Client: What surface does this minibinder cover on its target, a PfpI-family intracellular protease from Ignicoccus?

Target: MRAVILVGPMVDEYEVVVPYSLFKAYGFEVDIASFKAGEEVVGKRGVKLELVPNKSFSELKADEYDAVIIAGGYAPDKVRRDENVKRFVREMYEKGKLVLSICHGGWVLISAGVAKGKKVTGSKGIWDDLRNAGAEPVDEPLVIDGNVVSVKTWREFDHLIKNFDKVLKAIKGTSG

Starting binder: MKIRVAEEEGDTMFLIVEVNGKKLYVLVKFDKSGDIAEVYIIDPEKGIIGMFNVKKEEILEEIKKHAKKQ

Consultant: Its strands lie across largely hydrophobic target helices and neighbouring loops rich in charged residues. Every structure here is modelled, and every binding outcome is predicted from it rather than measured. Each candidate edits the best binder so far, called the reference.

Client: Would p.Thr12Asp be expected to bind less well than the reference?

Consultant: Yes, far less well. Binder Thr12 rests against target Trp154 and Arg155. Aspartate makes a salt bridge with Arg155 but leaves the tryptophan, apparently a poor trade.

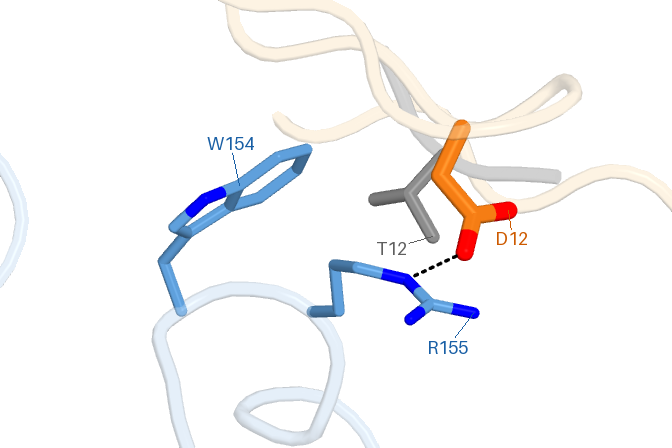
The p.Thr12Asp edit beside target Trp154 and Arg155, with the old side chain gray, the new orange and target residues blue. Only one of the repeated predictions is pictured each time, with dashes for its possible hydrogen bonds; only those that persist from model to model count as bonds in the text.

Client: Suppose we swap in p.Lys23Arg + p.Glu38Ala. Is that an upgrade?

Consultant: Yes, a predicted upgrade, and the new reference. Binder Lys23 only grazes target Lys48, whereas arginine meets target Leu49 and pairs with Glu50. Binder Ala38 gives up a salt bridge to target Lys162. Neither edit can take sole credit.

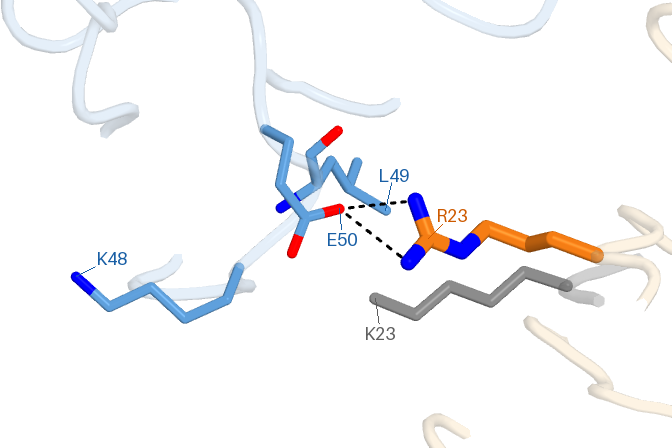
The p.Lys23Arg edit with target Lys48, Leu49 and Glu50.

Client: Is p.Phe14Ile + p.Ile48Lys + p.Gly50Glu predicted to be the better binder?

Consultant: Yes, predicted better, so all three carry forward. Binder Ile14 keeps target Tyr14 and Trp154 but loses Val18. Binder Lys48 trades target Leu22 for hydrogen bonds to Tyr26 and the Ile161 backbone, while binder Glu50 only brushes the surface. Their separate contributions are unknown.

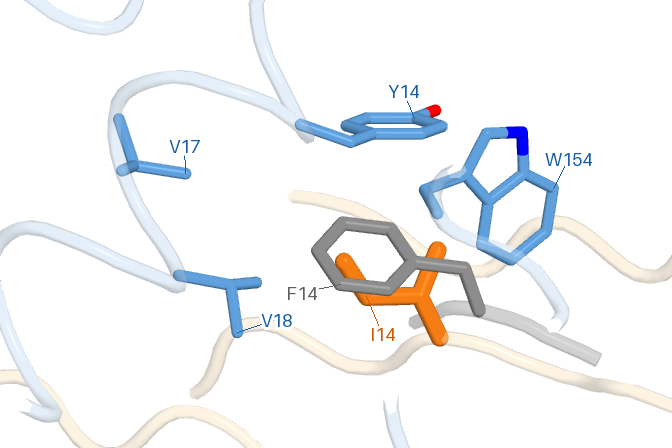
The p.Phe14Ile edit with target Tyr14, Val18 and Trp154.

Client: After p.Ile14Glu + p.Ile16Met, does the binder attach better?

Consultant: No, it is predicted to attach far less well. The isoleucines cover target Tyr14, Trp154 and Leu49, and this candidate cannot be placed reliably. Burying glutamate among aromatic rings is a plausible cost.

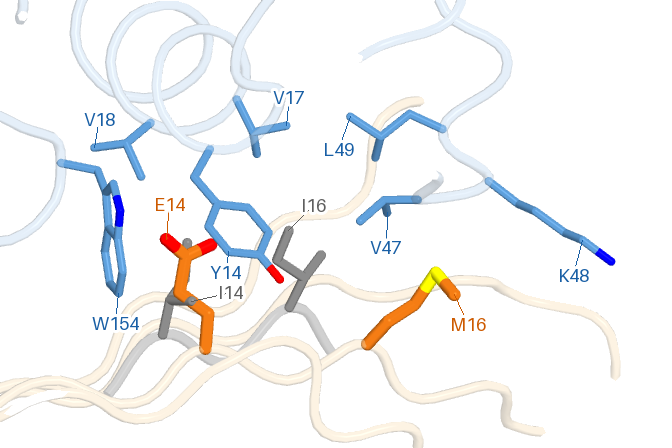
Edits p.Ile14Glu + p.Ile16Met with target Tyr14, Leu49 and Trp154.

Client: Does p.Tyr25Phe strengthen or weaken the complex?

Consultant: Neither, in the prediction, so the reference stays. Without its hydroxyl, the ring keeps target Val17 and exchanges Ser21 for Val47 and Leu49. Binder Arg23 loses its salt bridge, perhaps offsetting that hydrophobic packing.

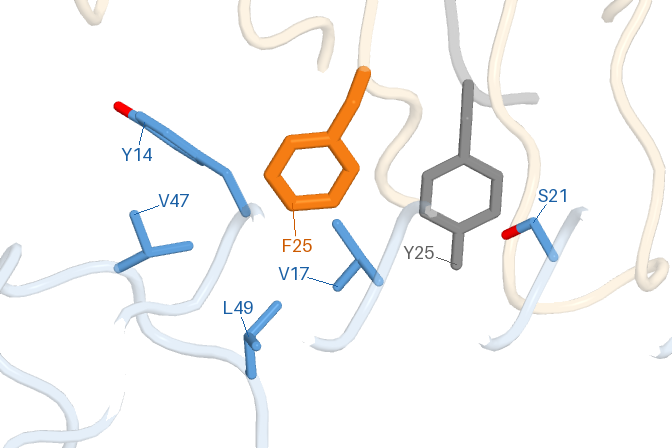
The p.Tyr25Phe edit with target Val17, Ser21, Val47 and Leu49.

Client: Would p.Glu7Met + p.Glu9Thr + p.Pro44Asp bind less well than the reference?

Consultant: Yes, far less well by prediction, with no dependable bound arrangement. The binder's glutamates pair with target Arg45 and Arg155, and its Pro44 makes a backbone hydrogen bond with target Ala25. Losing the charge pairs or reshaping that loop could be responsible.

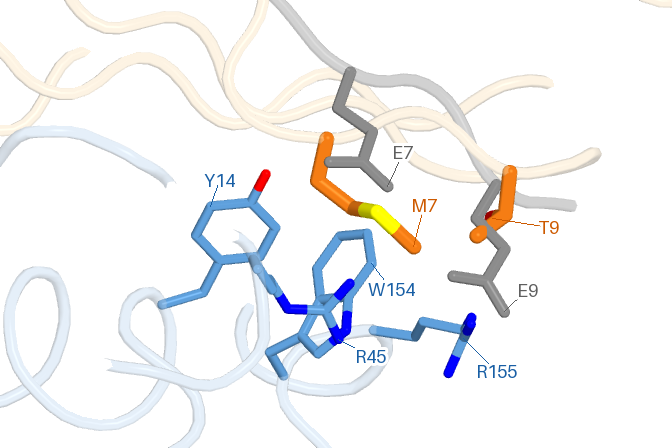
Edits p.Glu7Met + p.Glu9Thr with target Tyr14, Arg45, Trp154 and Arg155.

Client: Suppose we introduce p.Ile36Glu. Is that an upgrade?

Consultant: Yes, a computed upgrade that becomes the reference. Neither side chain makes lasting contact with the target, so the contacts do not explain the gain.

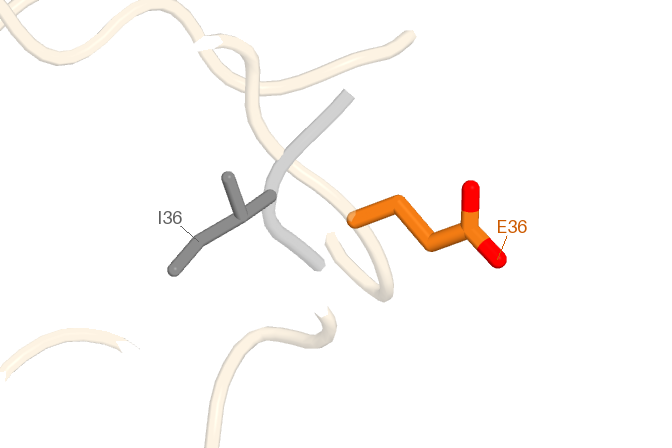
The p.Ile36Glu edit, with no target residue close enough to draw.

Client: Is p.Ile42Gln predicted to be the better binder?

Consultant: No, predicted far worse. Binder Ile42 sits on target Val18. Glutamine keeps that contact and adds Ser21, but packing on target Val47 and Ile161 slips elsewhere. A polar amide probably suits this greasy spot poorly.

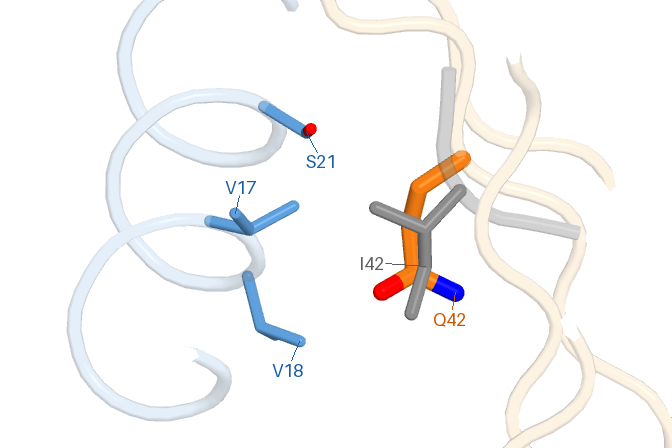
The p.Ile42Gln edit with target Val17, Val18 and Ser21.

Client: After p.Tyr25His + p.Ile42Val + p.Lys48Tyr, does the binder attach better?

Consultant: No, modelled attachment is far poorer, and no convincing complex emerges. In the reference, binder Tyr25 and Ile42 cover target Tyr14, Val17 and Val18, while binder Lys48 now only skims the surface. Shrinking the first two may leave gaps, though no edit is isolated.

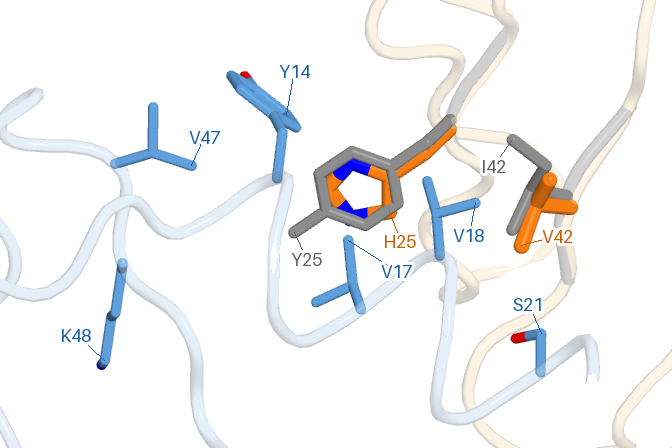
Edits p.Tyr25His + p.Ile42Val with target Tyr14, Val17 and Val18.

Client: Does p.Thr12Gln + p.Lys29Arg + p.Asp43Glu strengthen or weaken the complex?

Consultant: It weakens the predicted complex. Binder Gln12 gains a hydrogen bond to the target's Arg155 backbone but leaves Trp154. Binder Arg29 preserves lysine's polar links yet loses its packing against target Asp158. Binder position 43 stays marginal. Looser packing may be the cost.

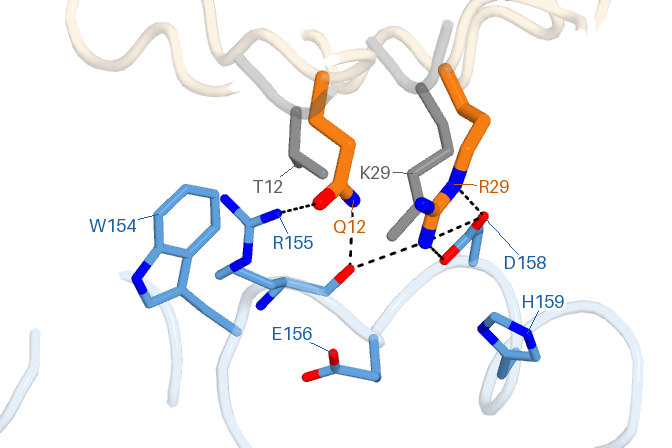
Edits p.Thr12Gln + p.Lys29Arg with target Trp154, Arg155 and Asp158.

Client: Would p.Ile49Phe bind less well than the reference?

Consultant: Yes, expected binding is far weaker. Both side chains touch target Ser21, Leu22 and Ile161, so the contacts leave this unexplained. The ring may simply be too bulky.

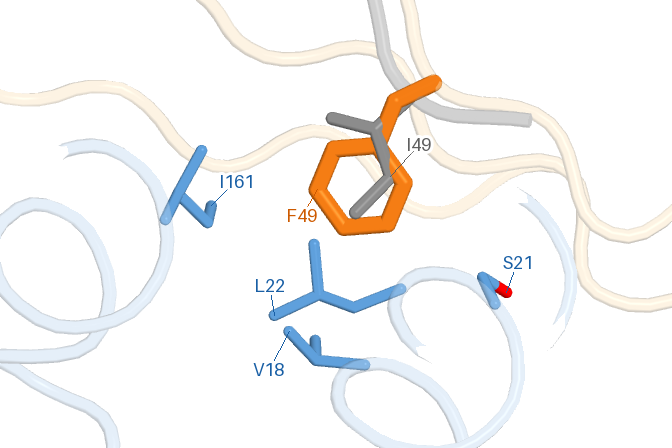
The p.Ile49Phe edit with target Ser21, Leu22 and Ile161.

Client: Suppose we swap in p.Tyr25Ile + p.Leu27Lys + p.Lys29Asn. An upgrade?

Consultant: No, a large predicted downgrade. Binder Ile25 hardly reaches target Val17. Binder Lys27 takes over Lys29's links to target Arg155 and Asp158, which the shorter asparagine loses. That also puts a charged residue against target Phe157, where leucine probably fits better.

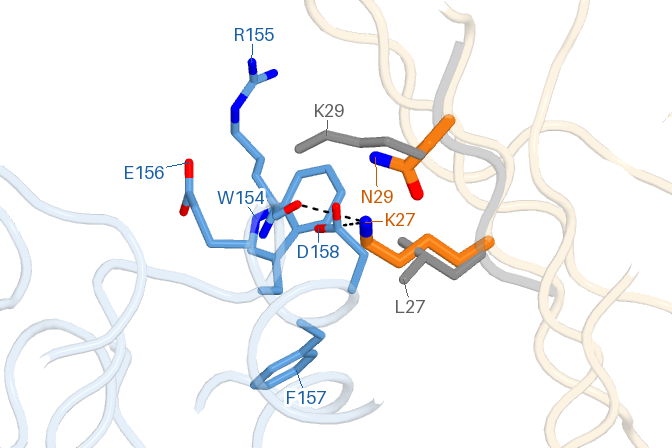
Edits p.Leu27Lys + p.Lys29Asn with target Arg155, Phe157 and Asp158.

Client: Is p.Glu7Leu + p.Glu9Gln + p.Leu27Met predicted to be the better binder?

Consultant: No, predicted far worse. All three positions keep their target neighbours, and binder Gln9 adds a hydrogen bond to target Arg155, but the salt bridge to Arg45 disappears. Removing two negative charges beside these arginines may be to blame.

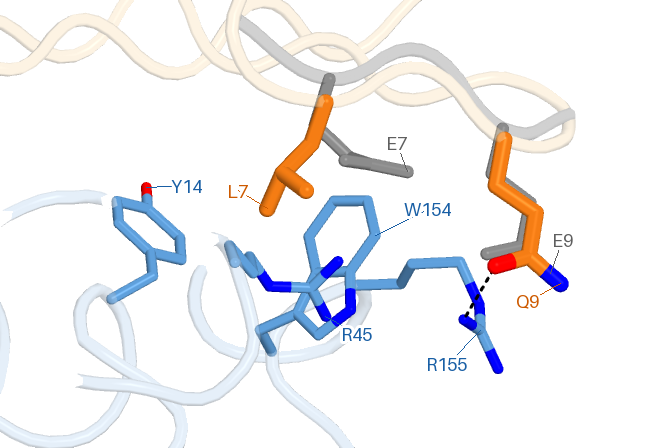
Edits p.Glu7Leu + p.Glu9Gln with target Tyr14, Arg45, Trp154 and Arg155.

Client: After p.Gly47Trp, does the binder attach better?

Consultant: No, far less well in the model. Binder Gly47 makes a backbone hydrogen bond with target Ala25. Tryptophan loses it and leans on target Lys24, suggesting that its bulk prevents a close approach.

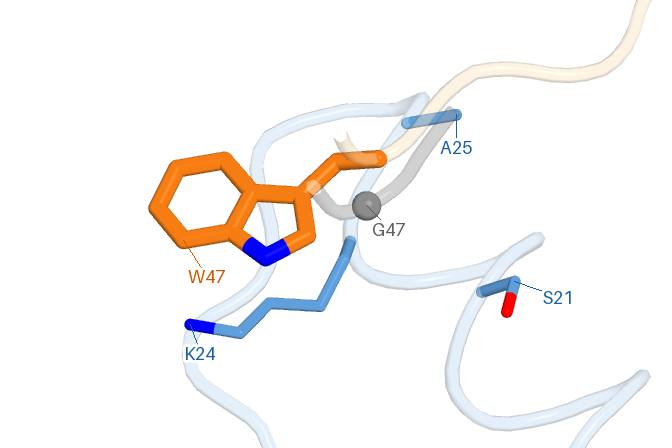
The p.Gly47Trp edit with target Ser21, Lys24 and Ala25.

Client: Does p.Ala6Ile + p.Glu9Asp strengthen or weaken the complex?

Consultant: Neither, as computed, so the reference stands. Binder Ile6 reaches target Arg45, where alanine only grazes Tyr14. Binder Asp9 leaves target Trp154 but forms a salt bridge with Arg155. Gains and losses may balance.

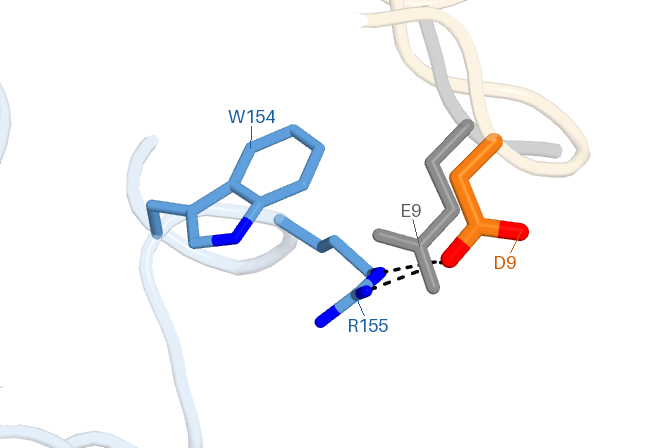
The p.Glu9Asp edit with target Trp154 and Arg155.

Client: Would p.Gly10Asn bind less well than the reference?

Consultant: No, it is predicted to bind about as well, and is not kept. This binder loop glycine scarcely meets target Arg155, and asparagine makes no lasting contact, so little seems at stake.

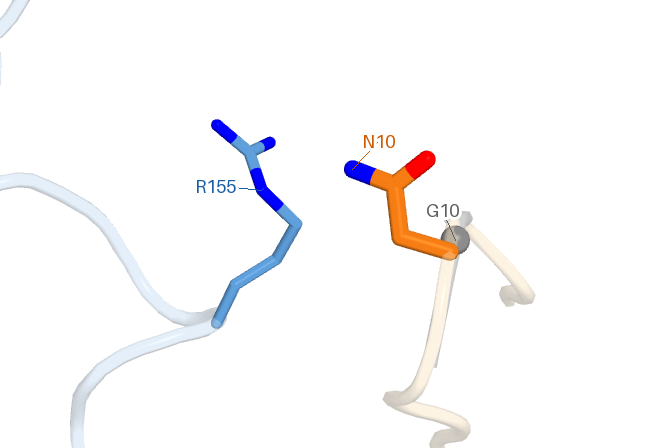
The p.Gly10Asn edit with target Arg155.

Client: Which design is best overall?

Consultant: The one carrying p.Phe14Ile + p.Lys23Arg + p.Ile36Glu + p.Glu38Ala + p.Ile48Lys + p.Gly50Glu. It is predicted to bind far better than the start, with a confidently modelled interface.

Its sequence: MKIRVAEEEGDTMILIVEVNGKRLYVLVKFDKSGDEAAVYIIDPEKGKIEMFNVKKEEILEEIKKHAKKQ

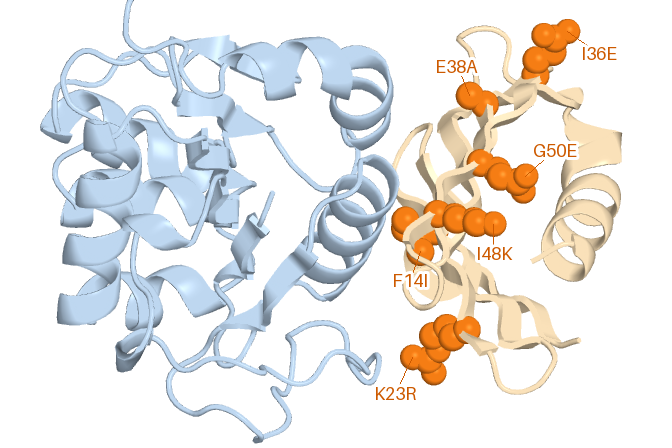
The whole final complex, with the target pale blue, the binder pale orange and changed side chains as orange spheres.

Client: What does this target want from a binder?

Consultant: The predictions favor a closely fitted hydrophobic centre: binder Ile14 on target Tyr14 and Trp154, binder Leu27 on target Phe157, and binder Ile42 and Ile49 against target Val18, Leu22 and Ile161. Binder position 25 suits tyrosine or phenylalanine over target Val17.

Around that centre, they favor acidic binder residues 7 and 9 near target Arg45 and Arg155, binder Thr12 beside target Trp154, binder Lys29 paired with target Asp158, and binder Gly47 close to target Ala25. They disfavor polar or charged substitutions in the centre, aspartate at binder position 12, removing both acids, and bulky rings at binder positions 47 and 49.